# Interface mutations in a nanobody against an actinomycete cupin

The target was a cupin from Actinomycetes: MTAAPIDLFSSFIHLDRSGQVSAGQPVFDSERDGWQVMTFHVETDADVHGDHWEIHTEADELVSCLTGGIRLHFRPEQPGEQTEGEAEGEAGGRTEEQVEEQVEEEIKLAAGTAVIVPRGRWHRITLDGPSDIMSVTLPRGSRLKKRTEV

The starting nanobody, numbered sequentially along its chain, was: DVQLVESGGGLVQPGGSLRLSCAASGFNFSDHAMGWFRQAPGKEREFIGAILRNGHNTYYAVSEKGRFTISRDNSKNTLYLQMNSLRPEDTAVYYCAADDGVSFPSLLFKNAYWGQGTLVTVSS

In silico complex, binder last:
Amino acid sequence: MTAAPIDLFSSFIHLDRSGQVSAGQPVFDSERDGWQVMTFHVETDADVHGDHWEIHTEADELVSCLTGGIRLHFRPEQPGEQTEGEAEGEAGGRTEEQVEEQVEEEIKLAAGTAVIVPRGRWHRITLDGPSDIMSVTLPRGSRLKKRTEV
Amino acid sequence: DVQLVESGGGLVQPGGSLRLSCAASGFNFSDHAMGWFRQAPGKEREFIGAILRNGHNTYYAVSEKGRFTISRDNSKNTLYLQMNSLRPEDTAVYYCAADDGVSFPSLLFKNAYWGQGTLVTVSS
Repeated sequence: MTAAPIDLFSSFIHLDRSGQVSAGQPVFDSERDGWQVMTFHVETDADVHGDHWEIHTEADELVSCLTGGIRLHFRPEQPGEQTEGEAEGEAGGRTEEQVEEQVEEEIKLAAGTAVIVPRGRWHRITLDGPSDIMSVTLPRGSRLKKRTEV
Repeated sequence: DVQLVESGGGLVQPGGSLRLSCAASGFNFSDHAMGWFRQAPGKEREFIGAILRNGHNTYYAVSEKGRFTISRDNSKNTLYLQMNSLRPEDTAVYYCAADDGVSFPSLLFKNAYWGQGTLVTVSS
């Protein structure tokens, strides 16, 4: 039996905990366990939800640039978003008023490069031009938040 | 008042083709991923495919690859499903779905808007 090729731009790849790998439809259940490999061709920042922050709370994410160029932006850690991991020192002492020039941390990814997105970090993607992106994501617990309204 | 209205269903012979349309209103169509689902009698609703808002990213259930094509025309607020080489097992009610515009891609259609469906019957 010969394995058949999978079109990465028309199928998601599922990696389950047993080690089974399959091609299939998108998983629509944020409570489902298992990793998804998702490949996108994108041409504008809207195609990657550039006006939203994303967070993955249960696992780190791999974001790869296959062609073109992309930028990964990490939201500066803020009191409303950061206190879960930093509460033991001084809660409330580090307010947004004390971070008057918060700048998004930016990582440029050229074709053939990737970044590991730490769990619990809000992030977003913008494009330097048309690009192909592959992500390896655990969807459970993942959320979006509109950037300009926070 | 989001509305999705499917059309183009009907009776078709095995091996035939149909094109379904879904007219959308009440929201900014170009900001939403769109999808097609179907439900045969006595079965659960199943995913056919999705198309992201740019019209270039399409994803299909593996079993439907090569026979069905999803497209969209953002200038007409319309989603399409071209179905070729139809079989009796394709008989079902076909539903258009709009994602809520804020879902992470792996959560598409979790909080979707749904049309009323259009019946496709494949029979000689």

All structures and outcomes were computed rather than measured, with each effect inferred by comparing predicted interfaces.

## 1. N54K and F109W

The combination of N54K in CDR2 and F109W in CDR3 was predicted to be strongly deleterious. Binder Asn54 had hydrogen-bonded to target Asp47, whereas binder Phe109 had no consistent partner. The mutant could not be placed reliably, so neither mutation could be singled out, and the starting design was retained.

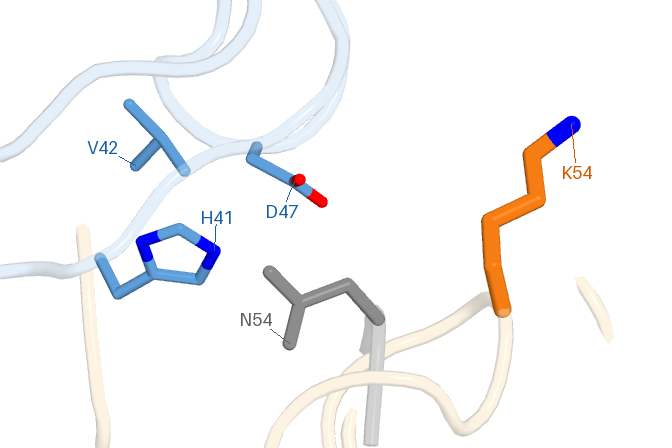
N54K is shown near target His41, Val42 and Asp47, with the old side chain gray, the new one orange and target residues blue. These views use one predicted model apiece and draw its polar contacts as dashes; the text counts only contacts that most of the models share.

## 2. S106N

S106N, in CDR3, greatly underperformed in silico and was discarded. The serine had rested against target Met38 and Pro139, but the mutant had no dependable binding mode. A larger polar amide may have been costly to bury beside these nonpolar residues.

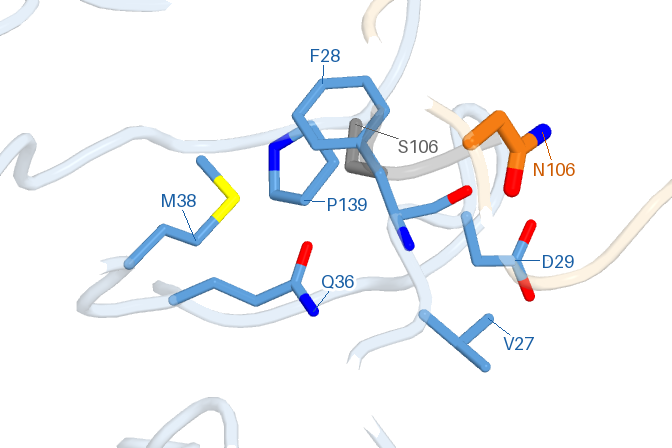
S106N is shown with target Phe28, Gln36, Met38 and Pro139.

## 3. S103P

The CDR3 mutation S103P was predicted to stabilize the complex and was carried forward. Serine had only grazed target His49 and Leu144, whereas proline lay against both and formed a backbone hydrogen bond to His49. Binder Phe47 also gained contact with target Phe12, and binder Tyr59 and Pro105 with target Met38. The ring plausibly added nonpolar surface while restraining the loop.

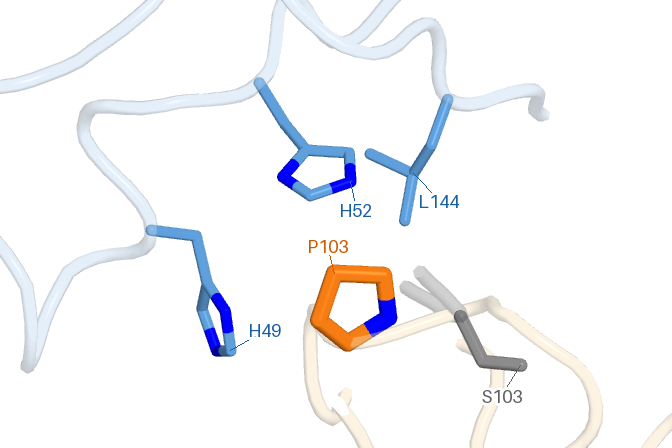
S103P is shown with target His49, His52 and Leu144.

## 4. D99G

With D99G in CDR3, the modelled interaction became stronger, making this the best design so far. Neither residue made a persistent contact with the target, so the contacts did not explain the gain. Removing a charge or freeing the backbone may have helped indirectly.

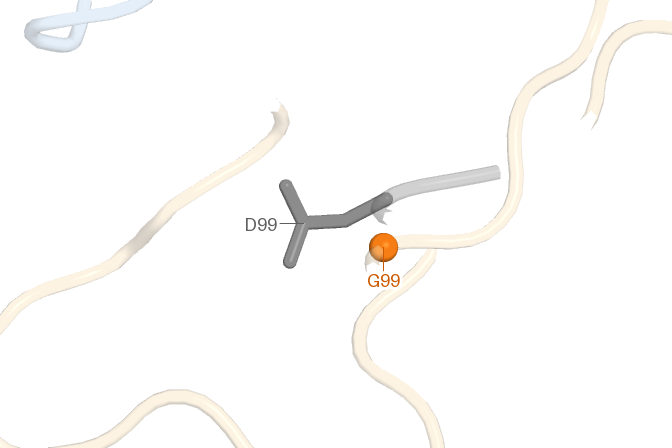
D99G is shown with no target residue close enough to draw.

## 5. S106L

S106L was far inferior by the score and was not kept. In this background the serine had hydrogen-bonded to target Glu54. Leucine exchanged that bond for contacts with target Met38, Thr137 and Pro139, while binder Phe47 and Tyr59 lost target Phe12 and Met38, respectively. The new packing apparently did not offset these losses in this version of the loop.

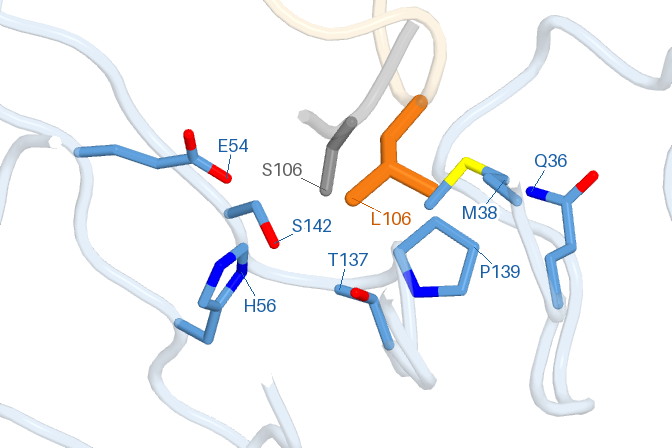
S106L is shown with target Met38, Glu54, Thr137 and Pro139.

## 6. P105T

P105T, in CDR3, was predicted to destabilize the complex markedly and was set aside. Proline had lain against target Phe40, whereas threonine hydrogen-bonded to target Glu54. Binder Arg53 gained a salt bridge to target Asp51, but binder Phe47 and Tyr59 again lost target Phe12 and Met38. Here the added polar contacts seemed a poor exchange for nonpolar packing.

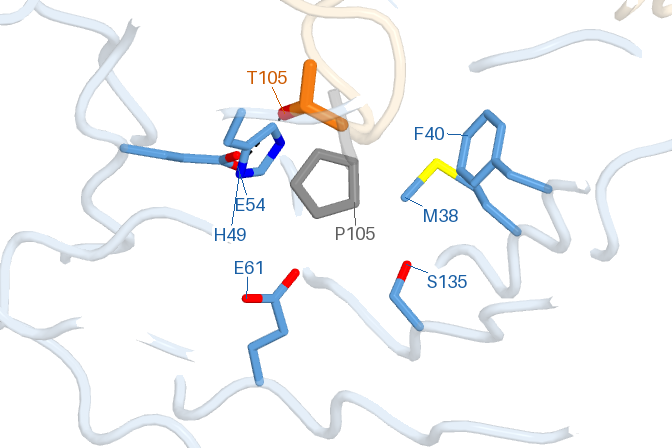
P105T is shown with target Met38, Phe40, Glu54 and Glu61.

## 7. D100L and F104H

Together, the CDR3 mutations D100L and F104H underperformed severely in silico and were rejected. Binder Asp100 had lacked a stable partner, but Phe104 had nestled against target Phe40, Val48 and His49. A smaller, more polar histidine might fill that site poorly, although the mutations were not separated and the mutant had no credible placement.

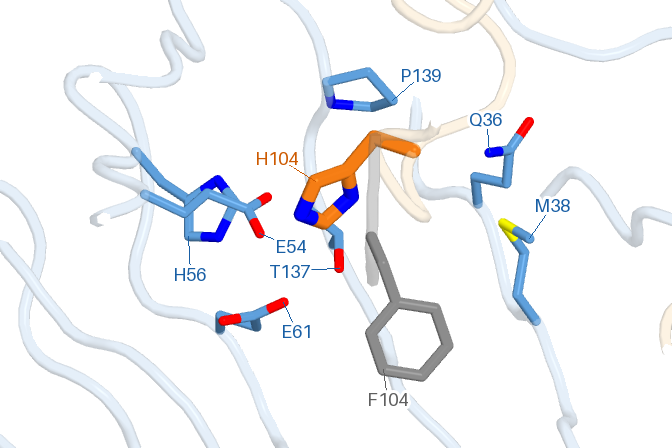
F104H, laid onto the earlier design's pose, is shown with target Met38, Glu54, His56 and Glu61.

## 8. N57T and Y59L

The CDR2 pair N57T and Y59L was predicted to be highly deleterious and was dropped. Binder Asn57 and Tyr59 had hydrogen-bonded to the target backbone at His41 and Thr39, respectively, and the tyrosine had also contacted target Phe9 through Phe12 and Met38. The mutant's position was uncertain. Leucine lacks both the ring and the hydroxyl, and threonine has less reach than asparagine, so either change could have contributed.

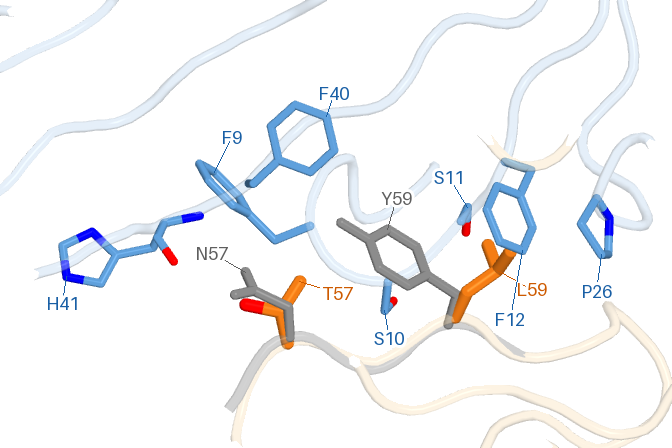
Y59L and N57T, laid onto the earlier design's pose, are shown with target Ser10, Phe12, Phe40 and His41.

## 9. G101S and P105T

Combining G101S and P105T in CDR3 was predicted to be beneficial, and both were carried forward. Binder Ser101 only brushed target Leu144, where glycine had made no lasting contact. Binder Thr105 gave up proline's contact with target Phe40 but hydrogen-bonded to target Glu54, His56 and Glu61, lay against Ser135, and bonded through its backbone to Thr137. Binder Leu108 also reached target Pro139.

Because design 6 differed only in lacking G101S, the benefit of threonine depended on Ser101. Replacing a flexible glycine may have steered the hydroxyl into this polar site.

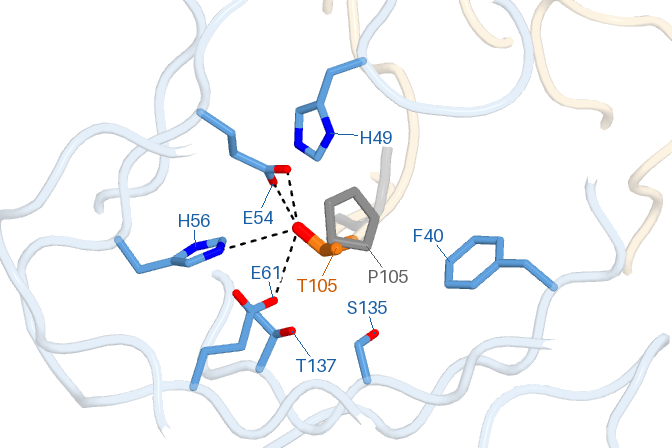
P105T is shown with target Glu54, His56, Glu61, Ser135 and Thr137.

## 10. L107E

The modelled interaction became much weaker with L107E in CDR3, so leucine was retained. It had contacted target Phe12, whereas glutamate lay against target Ser30. The nanobody shifted, losing further contacts with target Phe12 and Met38 and the backbone hydrogen bond between binder Tyr60 and target Ser10. A carboxylate was probably ill suited to the aromatic surface.

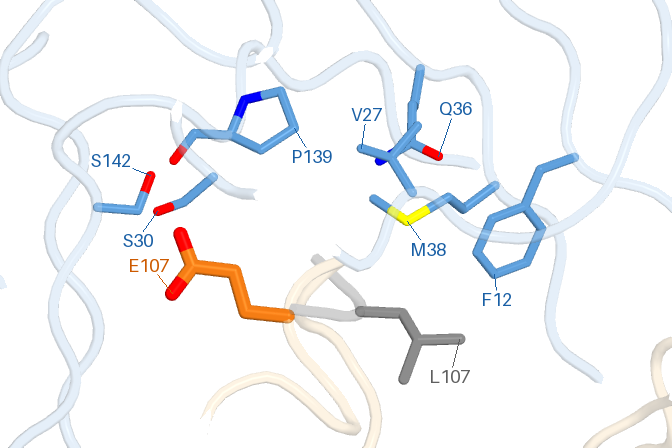
L107E is shown with target Phe12, Ser30 and Met38.

## 11. T105A and F109Y

The design carrying T105A and F109Y was markedly inferior by the score and was discarded. Binder Ala105 lost threonine's hydrogen bonds and instead touched target Phe28, which binder residue 109 contacted both before and after mutation. Binder Phe104 also lost target Ile125. Removal of the threonine hydroxyl seemed the likelier cause, although it was not tested alone.

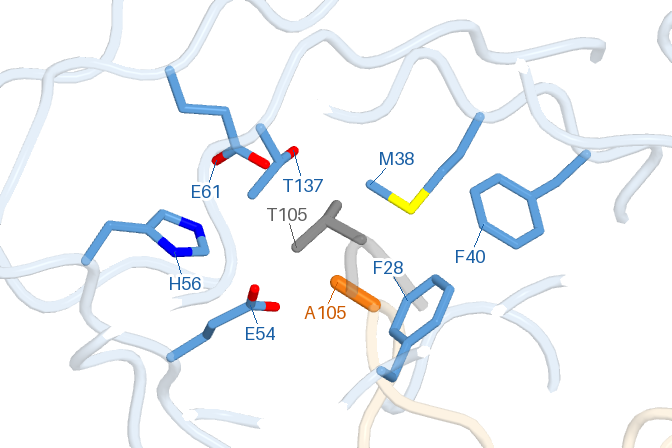
T105A is shown with target Phe28, Glu54, His56 and Glu61.

## 12. T105L and L107M

T105L with L107M was predicted to destabilize the complex substantially, and neither was kept. Binder Leu105 merely skimmed target Met38 and Phe40, without threonine's polar network. Binder Met107 met target Ser142 in place of Phe12, and binder Leu108 lost target Pro139. Either the missing hydrogen bonds or the displaced packing could have been responsible.

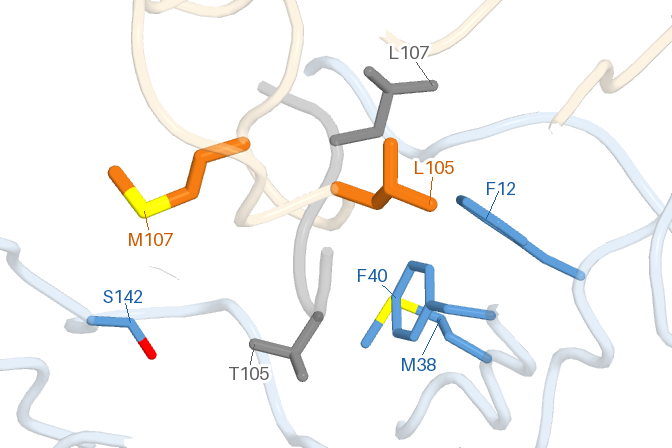
T105L and L107M are shown with target Phe12, Met38, Phe40 and Ser142, with the old binder laid onto the new pose.

## 13. Y59H and L107Y

Y59H and L107Y greatly underperformed the best design so far in silico and were rejected. Both original residues had contacted target Phe12, and no trustworthy arrangement emerged for the mutant. Histidine may have been too short to preserve the bond to target Thr39, or the new tyrosine may have crowded the shared patch.

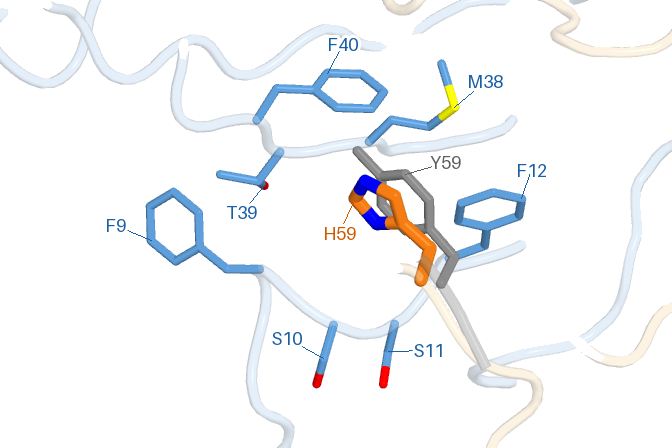
Y59H is shown with target Ser10, Phe12, Met38 and Thr39.

## 14. D31E and Y59L

Pairing D31E in CDR1 with Y59L made the modelled interaction far weaker, and both were dropped. Binder residue 31 lost only a marginal contact with target Lys146. Binder Leu59 touched target Ser10, Phe12 and Pro26 but lacked tyrosine's contact with Met38 and bond to Thr39. The nanobody moved, separating its Leu52 from target Phe40. Alongside designs 8 and 13, this suggested an anchoring role for Tyr59, though it was never mutated alone.

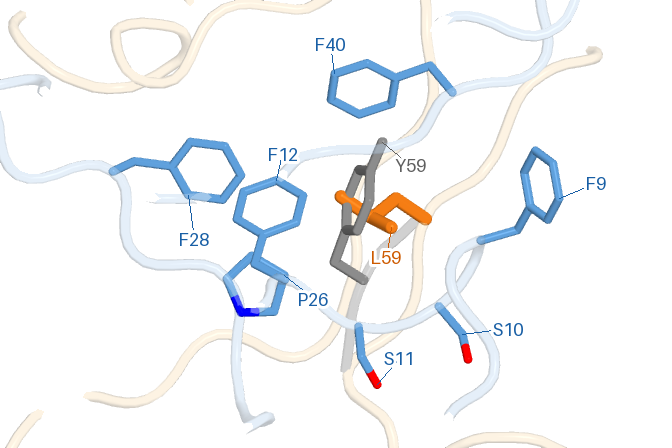
Y59L is shown with target Ser10, Phe12, Pro26 and Phe40.

## 15. S106L and L108V

The CDR3 pair S106L and L108V was superior by the score and was carried forward. Binder Leu106 kept serine's contact with target Pro139 and added Gln36 and Thr137, while the shorter Val108 eased away from Pro139. Binder Phe109 gained a backbone-to-backbone hydrogen bond with target Val27, although binder Thr105 lost its backbone bond to target Thr137.

The contrast with design 5 suggested that Leu106 depended on its neighbours. Valine may have made room for it, or Ser101 and Thr105 may already have repositioned the loop.

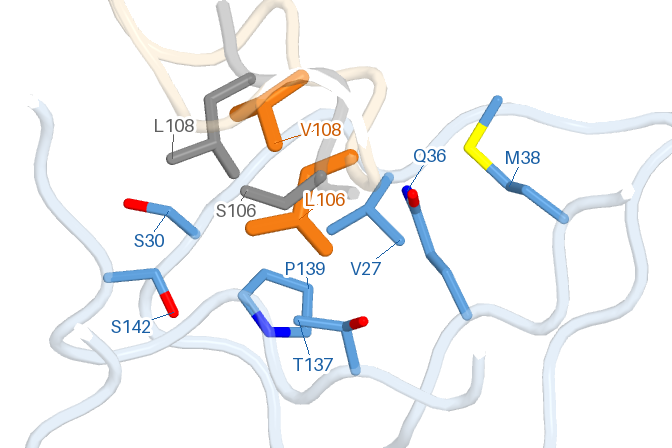
S106L and L108V are shown with target Val27, Gln36, Thr137 and Pro139.

## 16. P103A and T105L

P103A with T105L was predicted to be deleterious and was not adopted. Binder Pro103 had contacted target Glu54, His56 and Ser142 through Leu144, none of which alanine held. Binder Leu105 still met target Phe40 but lost threonine's hydrogen bonds to Glu61 and Thr137, and binder Phe109 lost its bond to target Val27. Both mutations plausibly contributed.

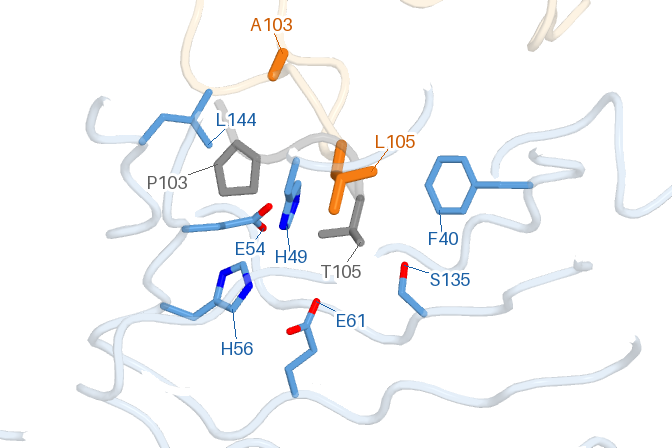
T105L and P103A are shown with target Phe40, Glu54, His56, Glu61 and Leu144.

## The best design and the preferences of the target

Design 15 was the best overall. It carried D99G, G101S, S103P, P105T, S106L and L108V, far outperformed the starting nanobody in silico, and had a confidently predicted interface.

Its sequence was: DVQLVESGGGLVQPGGSLRLSCAASGFNFSDHAMGWFRQAPGKEREFIGAILRNGHNTYYAVSEKGRFTISRDNSKNTLYLQMNSLRPEDTAVYYCAAGDSVPFTLLVFKNAYWGQGTLVTVSS

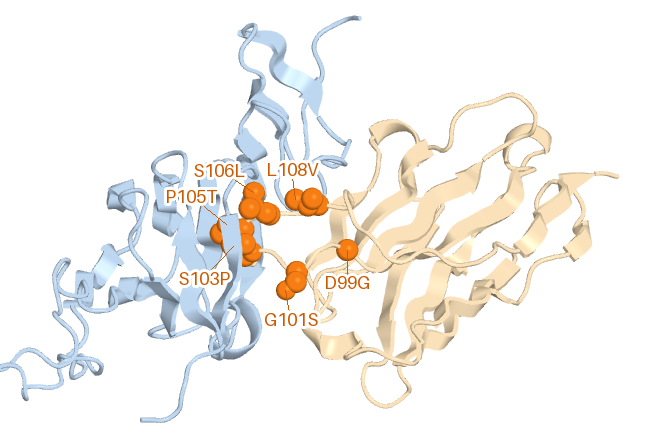
The final complex is shown with the target pale blue, the binder pale orange and side chains that differ from the start as orange spheres.

The predictions favored a CDR3 that combined nonpolar packing with a well-placed hydroxyl. This meant proline at binder position 103 against target Leu144, phenylalanine at 104 against target Phe40, Val48 and Ile125, and threonine at 105 bonded to target Glu61 and Thr137. Leucines at 106 and 107 covered target Pro139 and the Phe12–Met38 patch, respectively. Glycine was preferred at binder position 99, Thr105 was favored only with Ser101, and Leu106 only in the loop that also held Ser101, Thr105 and Val108.

Around this loop, the favored design used aromatic Phe47 and Tyr59 against target Phe12, and the amides Asn54 and Asn57 to bond with target Asp47 and His41. Binder Phe109 and Lys110 paired with the target backbone at Val27 and Phe28, and the lysine formed a salt bridge with target Glu31.

The predictions disfavored asparagine at binder position 106 and glutamate at 107. On the less certain evidence of paired mutations, they also argued against shortening Tyr59, replacing Pro103 or Phe104, and exchanging Thr105 for alanine or leucine.